The target is the long-chain acyl-CoA thioesterase FadM from Bacillales.

Target sequence: MNHITELQTRYCESDALGHINSVSYFIYLEQARVNFILDSKIISNIKDWPFVLASIRCDLKRQIYINDFLLIKSFISEINQSSFKLEHEIYNKDSHELLAVGSVVIVHFNFDEQKSVVLSSDMRKKLKEFKK

Starting binder sequence: GIPAKFIKNGKLDAPYEFKDPNVLARGVPFENDAGFKPALLVQVFRRKPDGSEKESMVMYAVSPETDLEAEFEKRAKELAKELQ

Predicted complex (target, then binder):
Amino acid sequence: MNHITELQTRYCESDALGHINSVSYFIYLEQARVNFILDSKIISNIKDWPFVLASIRCDLKRQIYINDFLLIKSFISEINQSSFKLEHEIYNKDSHELLAVGSVVIVHFNFDEQKSVVLSSDMRKKLKEFKK
Amino acid sequence: GIPAKFIKNGKLDAPYEFKDPNVLARGVPFENDAGFKPALLVQVFRRKPDGSEKESMVMYAVSPETDLEAEFEKRAKELAKELQ
Repeated sequence: MNHITELQTRYCESDALGHINSVSYFIYLEQARVNFILDSKIISNIKDWPFVLASIRCDLKRQIYINDFLLIKSFISEINQSSFKLEHEIYNKDSHELLAVGSVVIVHFNFDEQKSVVLSSDMRKKLKEFKK
Repeated sequence: GIPAKFIKNGKLDAPYEFKDPNVLARGVPFENDAGFKPALLVQVFRRKPDGSEKESMVMYAVSPETDLEAEFEKRAKELAKELQ
């Protein structure tokens, strides 16, 4: 399946040159990650969020500017026993140029026990629908 | 997000840095805004032979016991190699 997040950049995310600050790219990746997890139905309730992040990577390809509209494609590249890797491609909606590539390692986690948890068979099935 | 004390003039003001003729790497420790685990942000710039530049940033989950300088050096080298 294809997953898409749309958003517009904001002035407060820019530097003095009208460029979006590099660290602000993580804000766009976060929104795409949250949208993906909710839309994939691997959890039933956002308040019972059972995930921690092991890493978030962003490879910057082209400059993002104030008032740009972004399309963020999201897909799964790896599904392990207790974790999965979510990939993001950030495009300019108007020009179709690839602006950045992100990836995040997401760990299924029990906060009370402070331990990783095996992905359920239902979670694995739903994640596989987005695997490339 | 990244704590304001590590931002100067819209850029990272990093306590950890590695530089050679073609690579600049910066490292910033910070708490995750989700409040669960500290992280180490590693930013690497690499200048390619054709004059182009590449930039990657990775936030790694770390623990209170992590030797941040050693972790930065390890991760910066790995990331710089990936940008070759």

All structures and binding outcomes here are predicted by a model, not measured.

## Trial 1: K48→Q, M59→L, A61→S

On binder strand 3, M59 rests against target F26 and I56, and A61 against target A54. Their backbones hydrogen-bond to I56 and A54, respectively. Binder K48 has no lasting contact.

The mutations are predicted to be neutral, so the starting design remains the current lead. L59 keeps target I56 but loses F26, and S61 only grazes target A54, losses the interface appears to absorb.

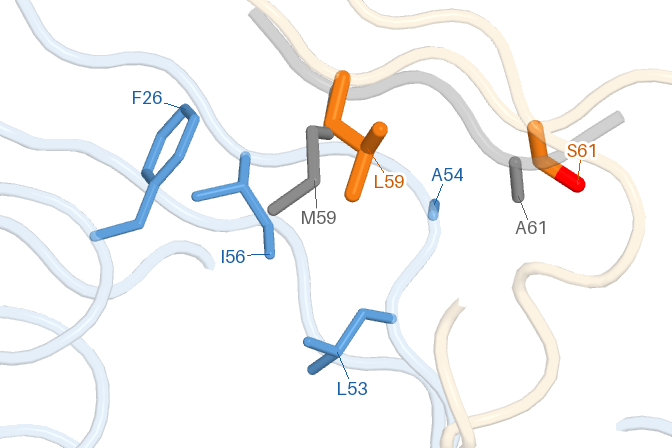
M59→L and A61→S beside target F26, A54 and I56, with old side chains gray, new ones orange and target residues blue. Here and below, any dashes link polar atoms that lie close in one sampled model; only those that persist from model to model count as bonds in the text.

## Trial 2: G10→N, Q43→L, M57→S

Binder M57, on strand 3, lies against target S22, V23 and F26 and pairs its backbone with target C58. Loop residue G10 and strand 2 residue Q43 just brush target N21 and S22, respectively.

Predicted affinity falls, and the model cannot place the binder reliably. Serine probably leaves methionine's hydrophobic site unfilled, though the other mutations may contribute.

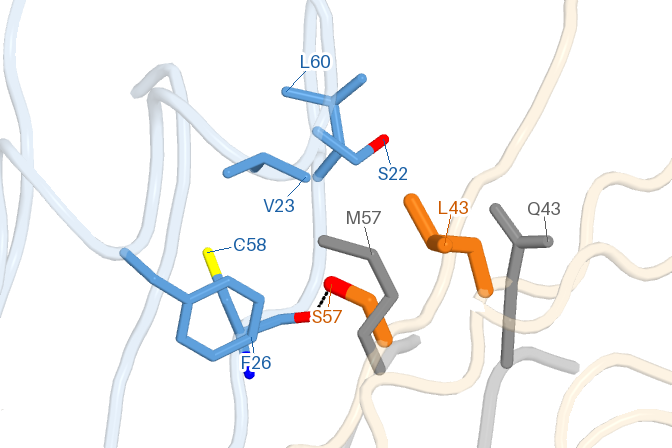
M57→S and Q43→L near target S22, V23 and F26.

## Trial 3: E55→T, S56→A, M57→I

Along binder strand 3, E55 hydrogen-bonds to target S22 and pairs with target L60, S56 hydrogen-bonds to target D59, and M57 covers the target helix around F26.

This set is predicted to be deleterious. No convincing complex forms. Isoleucine is hydrophobic but branches near the backbone, so it may lack methionine's reach; its effect is not isolated.

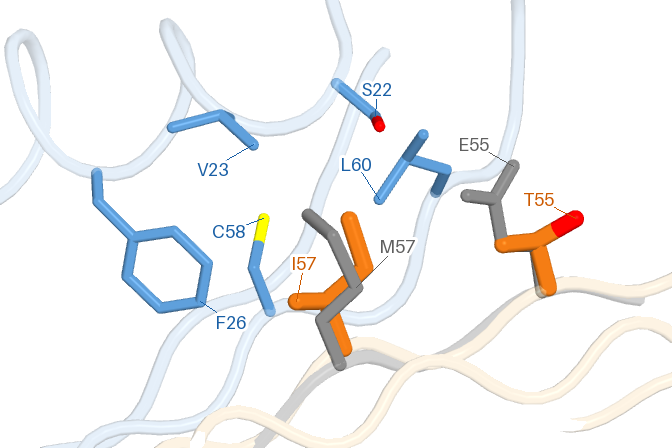
M57→I and E55→T with target S22, F26 and L60.

## Trial 4: V58→T, M59→L, E65→D

Binder V58 leans on target R57, and M59 on target F26 and I56. E65, in a binder loop, has no regular partner.

Predicted affinity holds about level, and the current lead stays. T58, shaped much like valine, still meets target R57, which also gains contacts with binder S56 and L79. L59 again keeps target I56 without F26. The preserved backbone pairing may explain the tolerance.

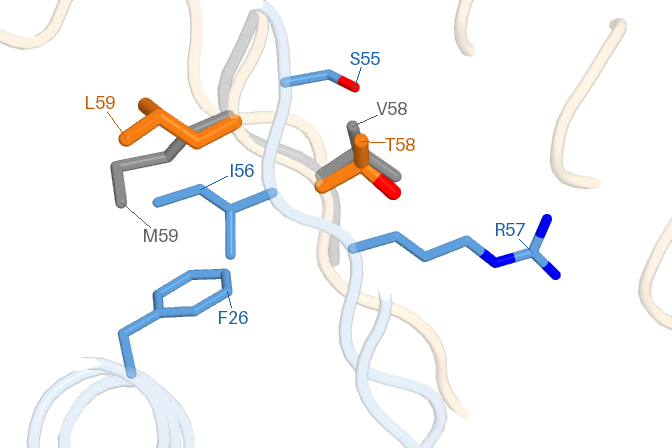
M59→L and V58→T beside target F26, I56 and R57.

## Trial 5: Y60→D

Y60, on binder strand 3, only skims target A54 and S55.

With aspartate here, the design is less likely to bind, by the model, and its placement is uncertain. Such light contacts do not explain the result. Aspartate is a poor strand former and may unsettle the pairing strand.

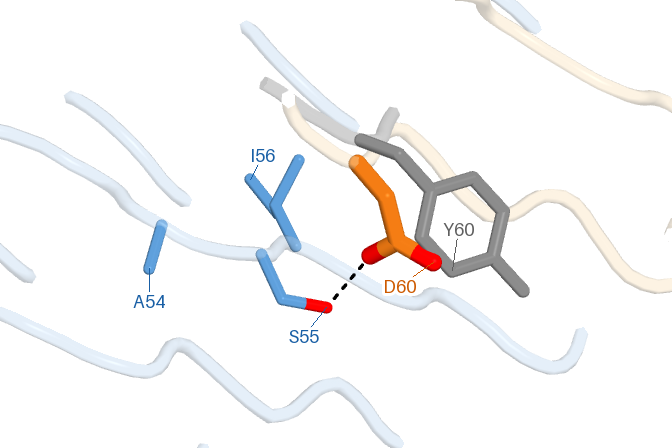
Y60→D near target A54, S55 and I56.

## Trial 6: L41→Q, Q43→T, E55→R

On binder strand 2, L41 touches target F26 and Q43 grazes target S22. Binder E55 bonds to target S22 and L60.

Predicted affinity falls sharply, leaving no dependable bound structure. Polar glutamine may suit the aromatic ring poorly, and the charge reversal at binder position 55 could add to the cost.

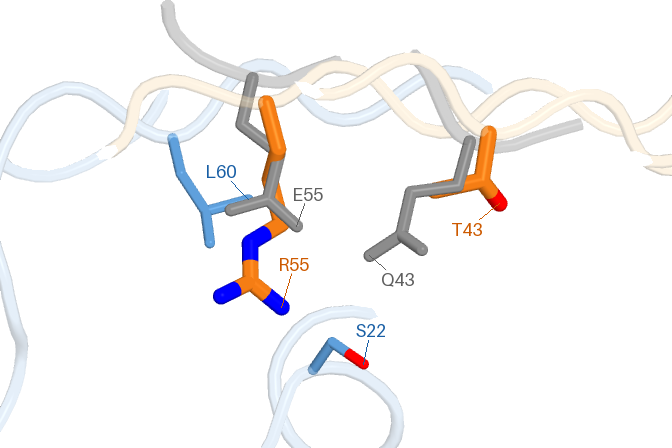
E55→R and Q43→T with target S22 and L60.

## Trial 7: G10→T, M57→I, A61→T

Binder G10 lies lightly against target N21, M57 covers target S22, V23 and F26, and A61 pairs with target A54.

The combination is predicted to be damaging, and the model finds no clear docking arrangement. All three sets replacing M57 lose ground, which suggests that its long, flexible side chain matters, although it never changes alone.

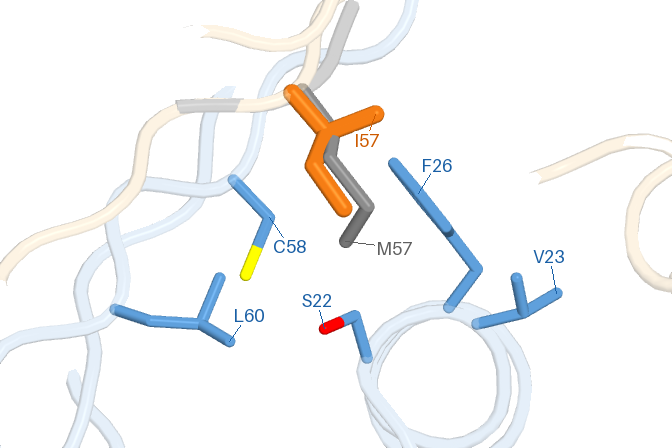
M57→I among target S22, V23, F26 and C58.

## Trial 8: D33→I

D33 sits in a binder loop, without a persistent target contact.

Predicted affinity rises, and this design becomes the current lead. I33 settles against target V23. Its neighbors engage too: binder F30 meets V23, A34 meets target F26, and the G35 backbone hydrogen-bonds to target E30. Binder E55 loses its bond to target S22.

This single mutation earns the credit. Replacing a carboxylate with a hydrophobic group probably lets the loop approach a helix surface that is nonpolar at V23 and acidic at E30.

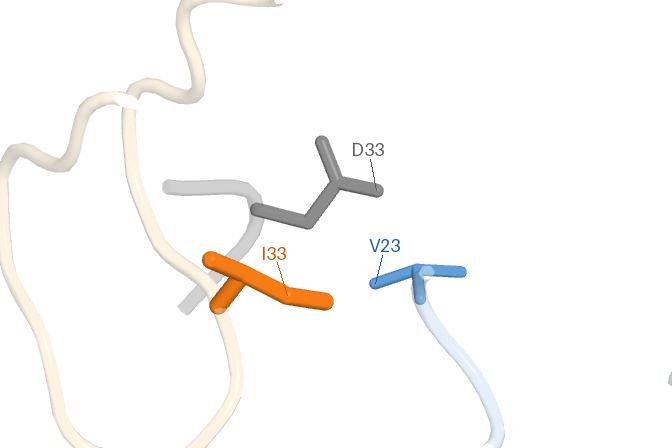
D33→I beside target V23, with the old binder overlaid on the new pose.

## Trial 9: S56→A, M59→L, K81→A

In the current lead, S56 hydrogen-bonds to target D59, while M59 touches target F26 and pairs with target I56. K81, in the binder helix, makes no consistent contact.

These mutations are predicted to be beneficial, and all three carry forward. A56 trades the hydrogen bond for packing against target D59, L59 retains both of methionine's interactions, and binder I33 now also reaches target I27. A closer loop fit may explain the gain, but no single mutation can claim it, and M59→L has appeared in two neutral sets.

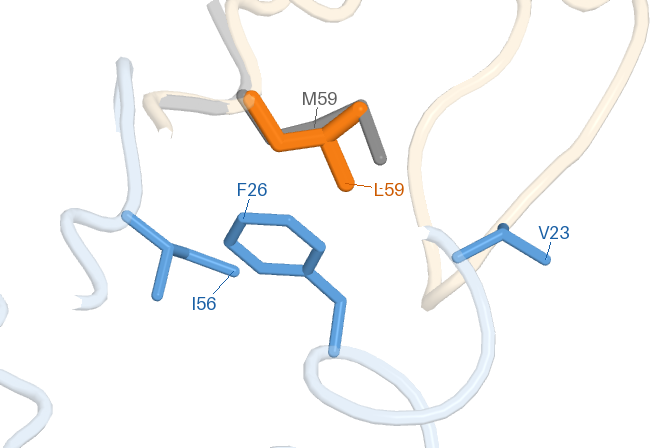
M59→L with target V23, F26 and I56.

## Trial 10: F30→L, F36→I, L83→R

F30, on binder strand 1, contacts target V23, and loop residue F36 lies across target L53, S55 and I56. L83, in the binder helix, brushes target R57.

By the model, this variant is far less likely to bind, and it has no well-defined position on the target. Shrinking two aromatic side chains plausibly loosens packing, while R83 might repel target R57.

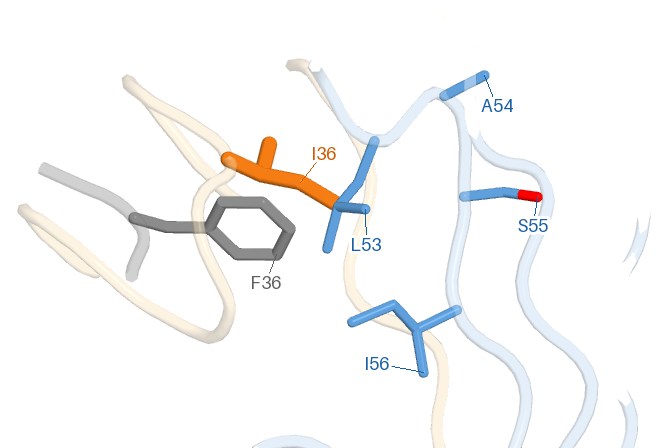
F36→I near target L53, S55 and I56.

## Trial 11: E55→A, L59→I, A61→E

These binder residues form backbone hydrogen bonds with target L60, I56 and A54, respectively. L59 also touches target F26.

The set is predicted to be strongly deleterious, and no trustworthy complex emerges. Backbone pairing still requires side chains that fit, so altered branching at 59 or a larger, charged group at 61 could disturb it, as could lost packing at 55.

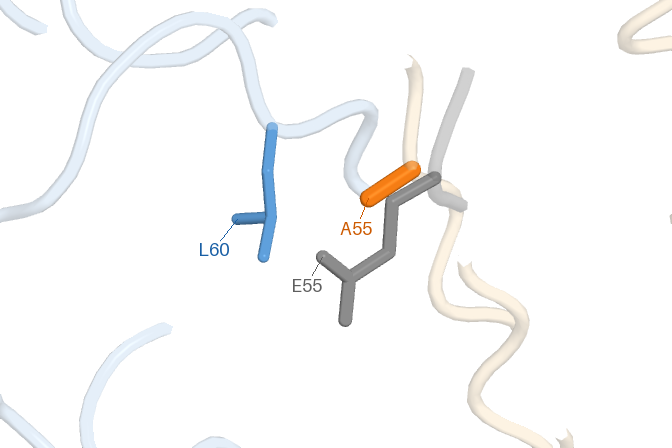
E55→A beside target L60.

## Trial 12: N9→D, I33→E, A34→G

In the binder loop, I33 covers target V23 and I27, and A34 rests on target F26. Binder N9 has no stable contact.

Predicted affinity falls steeply. E33 lies near the like charge of target E30, G34 only grazes target E30 and L53, and D9 stays unengaged. Binder G35 and Q43 lose their hydrogen bonds to the target, and M57 loses target Y25, although binder E55 and L59 each gain a contact. Repulsion and lost hydrophobic cover are likely causes, consistent with the benefit of removing aspartate from position 33.

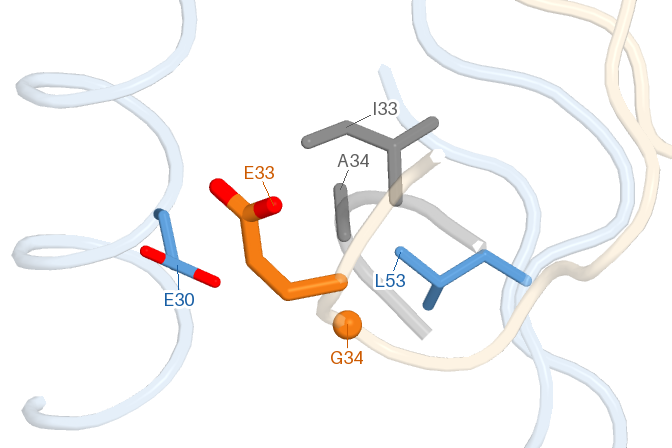
I33→E and A34→G near target E30 and L53, with the old binder overlaid on the new pose.

## Trial 13: I33→W, F36→I, Q43→W

Binder I33 contacts target V23 and I27, F36 spans target L53, S55 and I56, and Q43 hydrogen-bonds to target S22.

Together the mutations are predicted to be severely damaging. W33 touches target V23 and F26, I36 keeps only target L53 and I56, and W43 replaces its hydrogen bond with packing. Binder L59 gains packing with target I56, but the contacts that binder F30, A34 and G35 acquired in trial 8 disappear. Tryptophan may prop the loop away, suggesting that size matters alongside hydrophobicity.

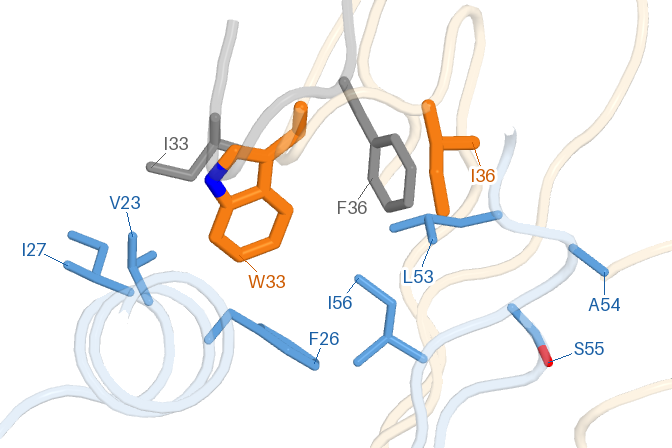
F36→I and I33→W with target V23, F26, L53 and I56.

## Trial 14: K8→T, P38→H, A61→S

Binder A61 packs and pairs with target A54. Neither K8, in a binder loop, nor P38, on strand 2, maintains a target contact.

This combination is predicted to be advantageous and joins the current lead. S61 keeps both interactions with target A54, unlike in trial 1, while T8 and H38 remain without steady partners. The contacts do not explain the gain.

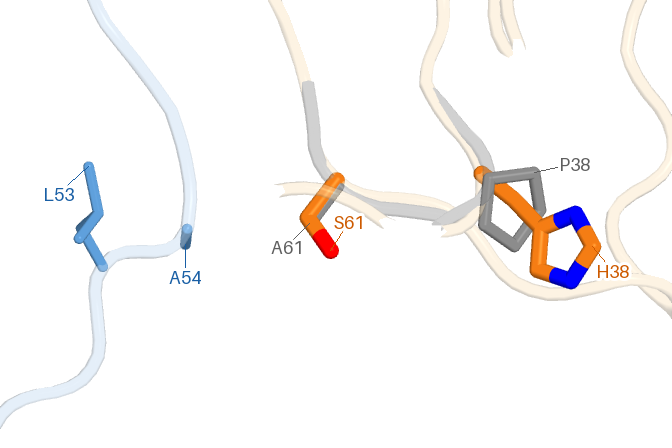
A61→S and P38→H, shown with target L53 and A54.

## Trial 15: L59→Y

Binder L59 sits against target F26 while its backbone pairs with target I56.

Tyrosine makes the design much less likely to bind, by the model, which cannot settle on a complex. Since methionine and leucine both fit here, the rigid, bulky ring probably exceeds the available space.

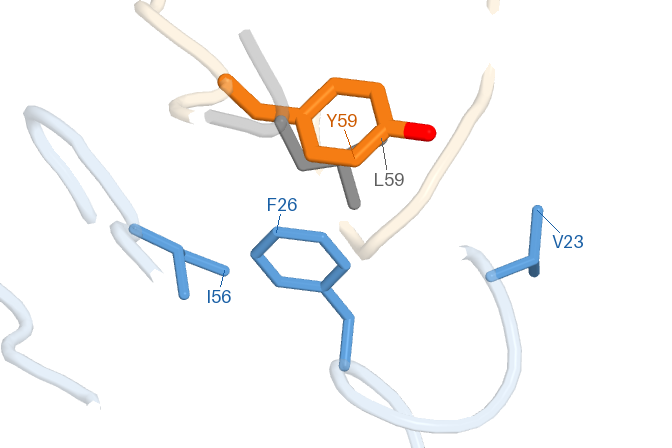
L59→Y near target V23, F26 and I56.

## Trial 16: E55→L, L59→Y, E82→Y

Binder E55 pairs with target L60, and L59 engages target F26 and I56. From the binder helix, E82 forms a salt bridge with target R57.

Predicted affinity falls a long way, and the binder shifts. Y59 now lies against target R57, L55 only skims target S22 and L60, and Y82 hydrogen-bonds to target R57 and D59. Binder I2 and I7 gain contacts, but F30 and I33 leave target V23, and binder R26 loses its bond to target S22. As in trial 15, tyrosine seems not to fit leucine's site.

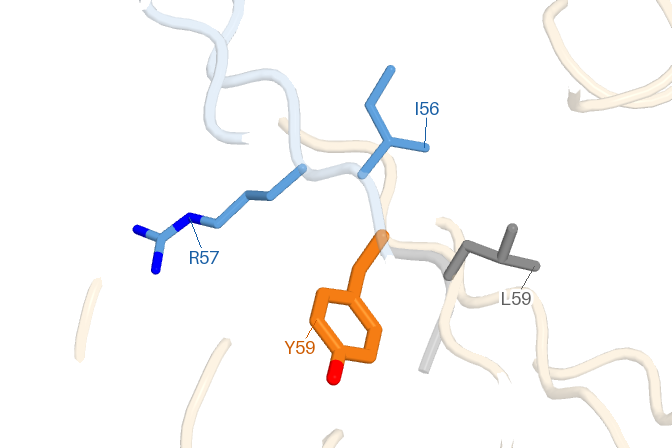
L59→Y with target I56 and R57, the old binder overlaid on the new pose.

## The final design

The best design comes from trial 14 and carries K8→T, D33→I, P38→H, S56→A, M59→L, A61→S and K81→A. Its predicted affinity is far above that of the start, and its interface is modelled with confidence.

Final binder sequence: GIPAKFITNGKLDAPYEFKDPNVLARGVPFENIAGFKHALLVQVFRRKPDGSEKEAMVLYSVSPETDLEAEFEKRAKELAAELQ

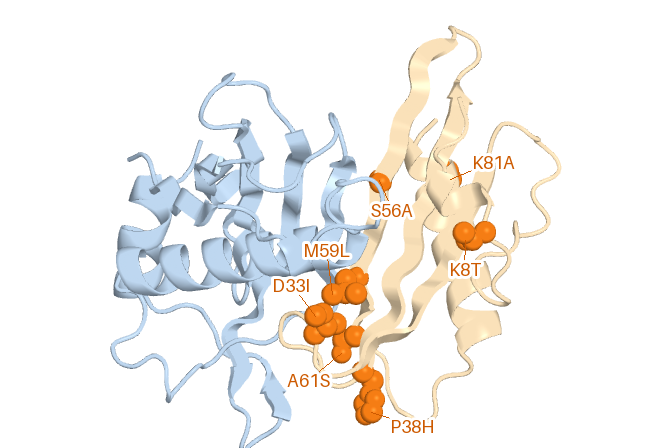
The final complex, with the target pale blue, the binder pale orange and side chains that differ from the start as orange spheres.

## What FadM wants from a binder

The predictions favor a binder strand whose positions 55, 57, 59 and 61 pair with the backbone of target L60, C58, I56 and A54. They prefer methionine at 57, leucine or methionine at 59, and small alanine or serine at 61, with E55 and Y60 retained.

They also favor hydrophobic cover for target V23, F26 and I27, supplied by binder F30, I33, A34 and L41. Medium-sized isoleucine at 33 has the clearest support. Aromatic binder F36 covers the target strand, while polar contacts complete the interface: binder R26 and Q43 with target S22, the G35 backbone with target E30, and E82 with target R57.

The clearest changes to avoid are tyrosine at binder position 59 and aspartate at 60, along with an acidic residue at 33. On the less direct evidence of combined mutations, the predictions also disfavor tryptophan at 33, a polar residue at 41, smaller side chains at 30 and 36, and serine or isoleucine at 57.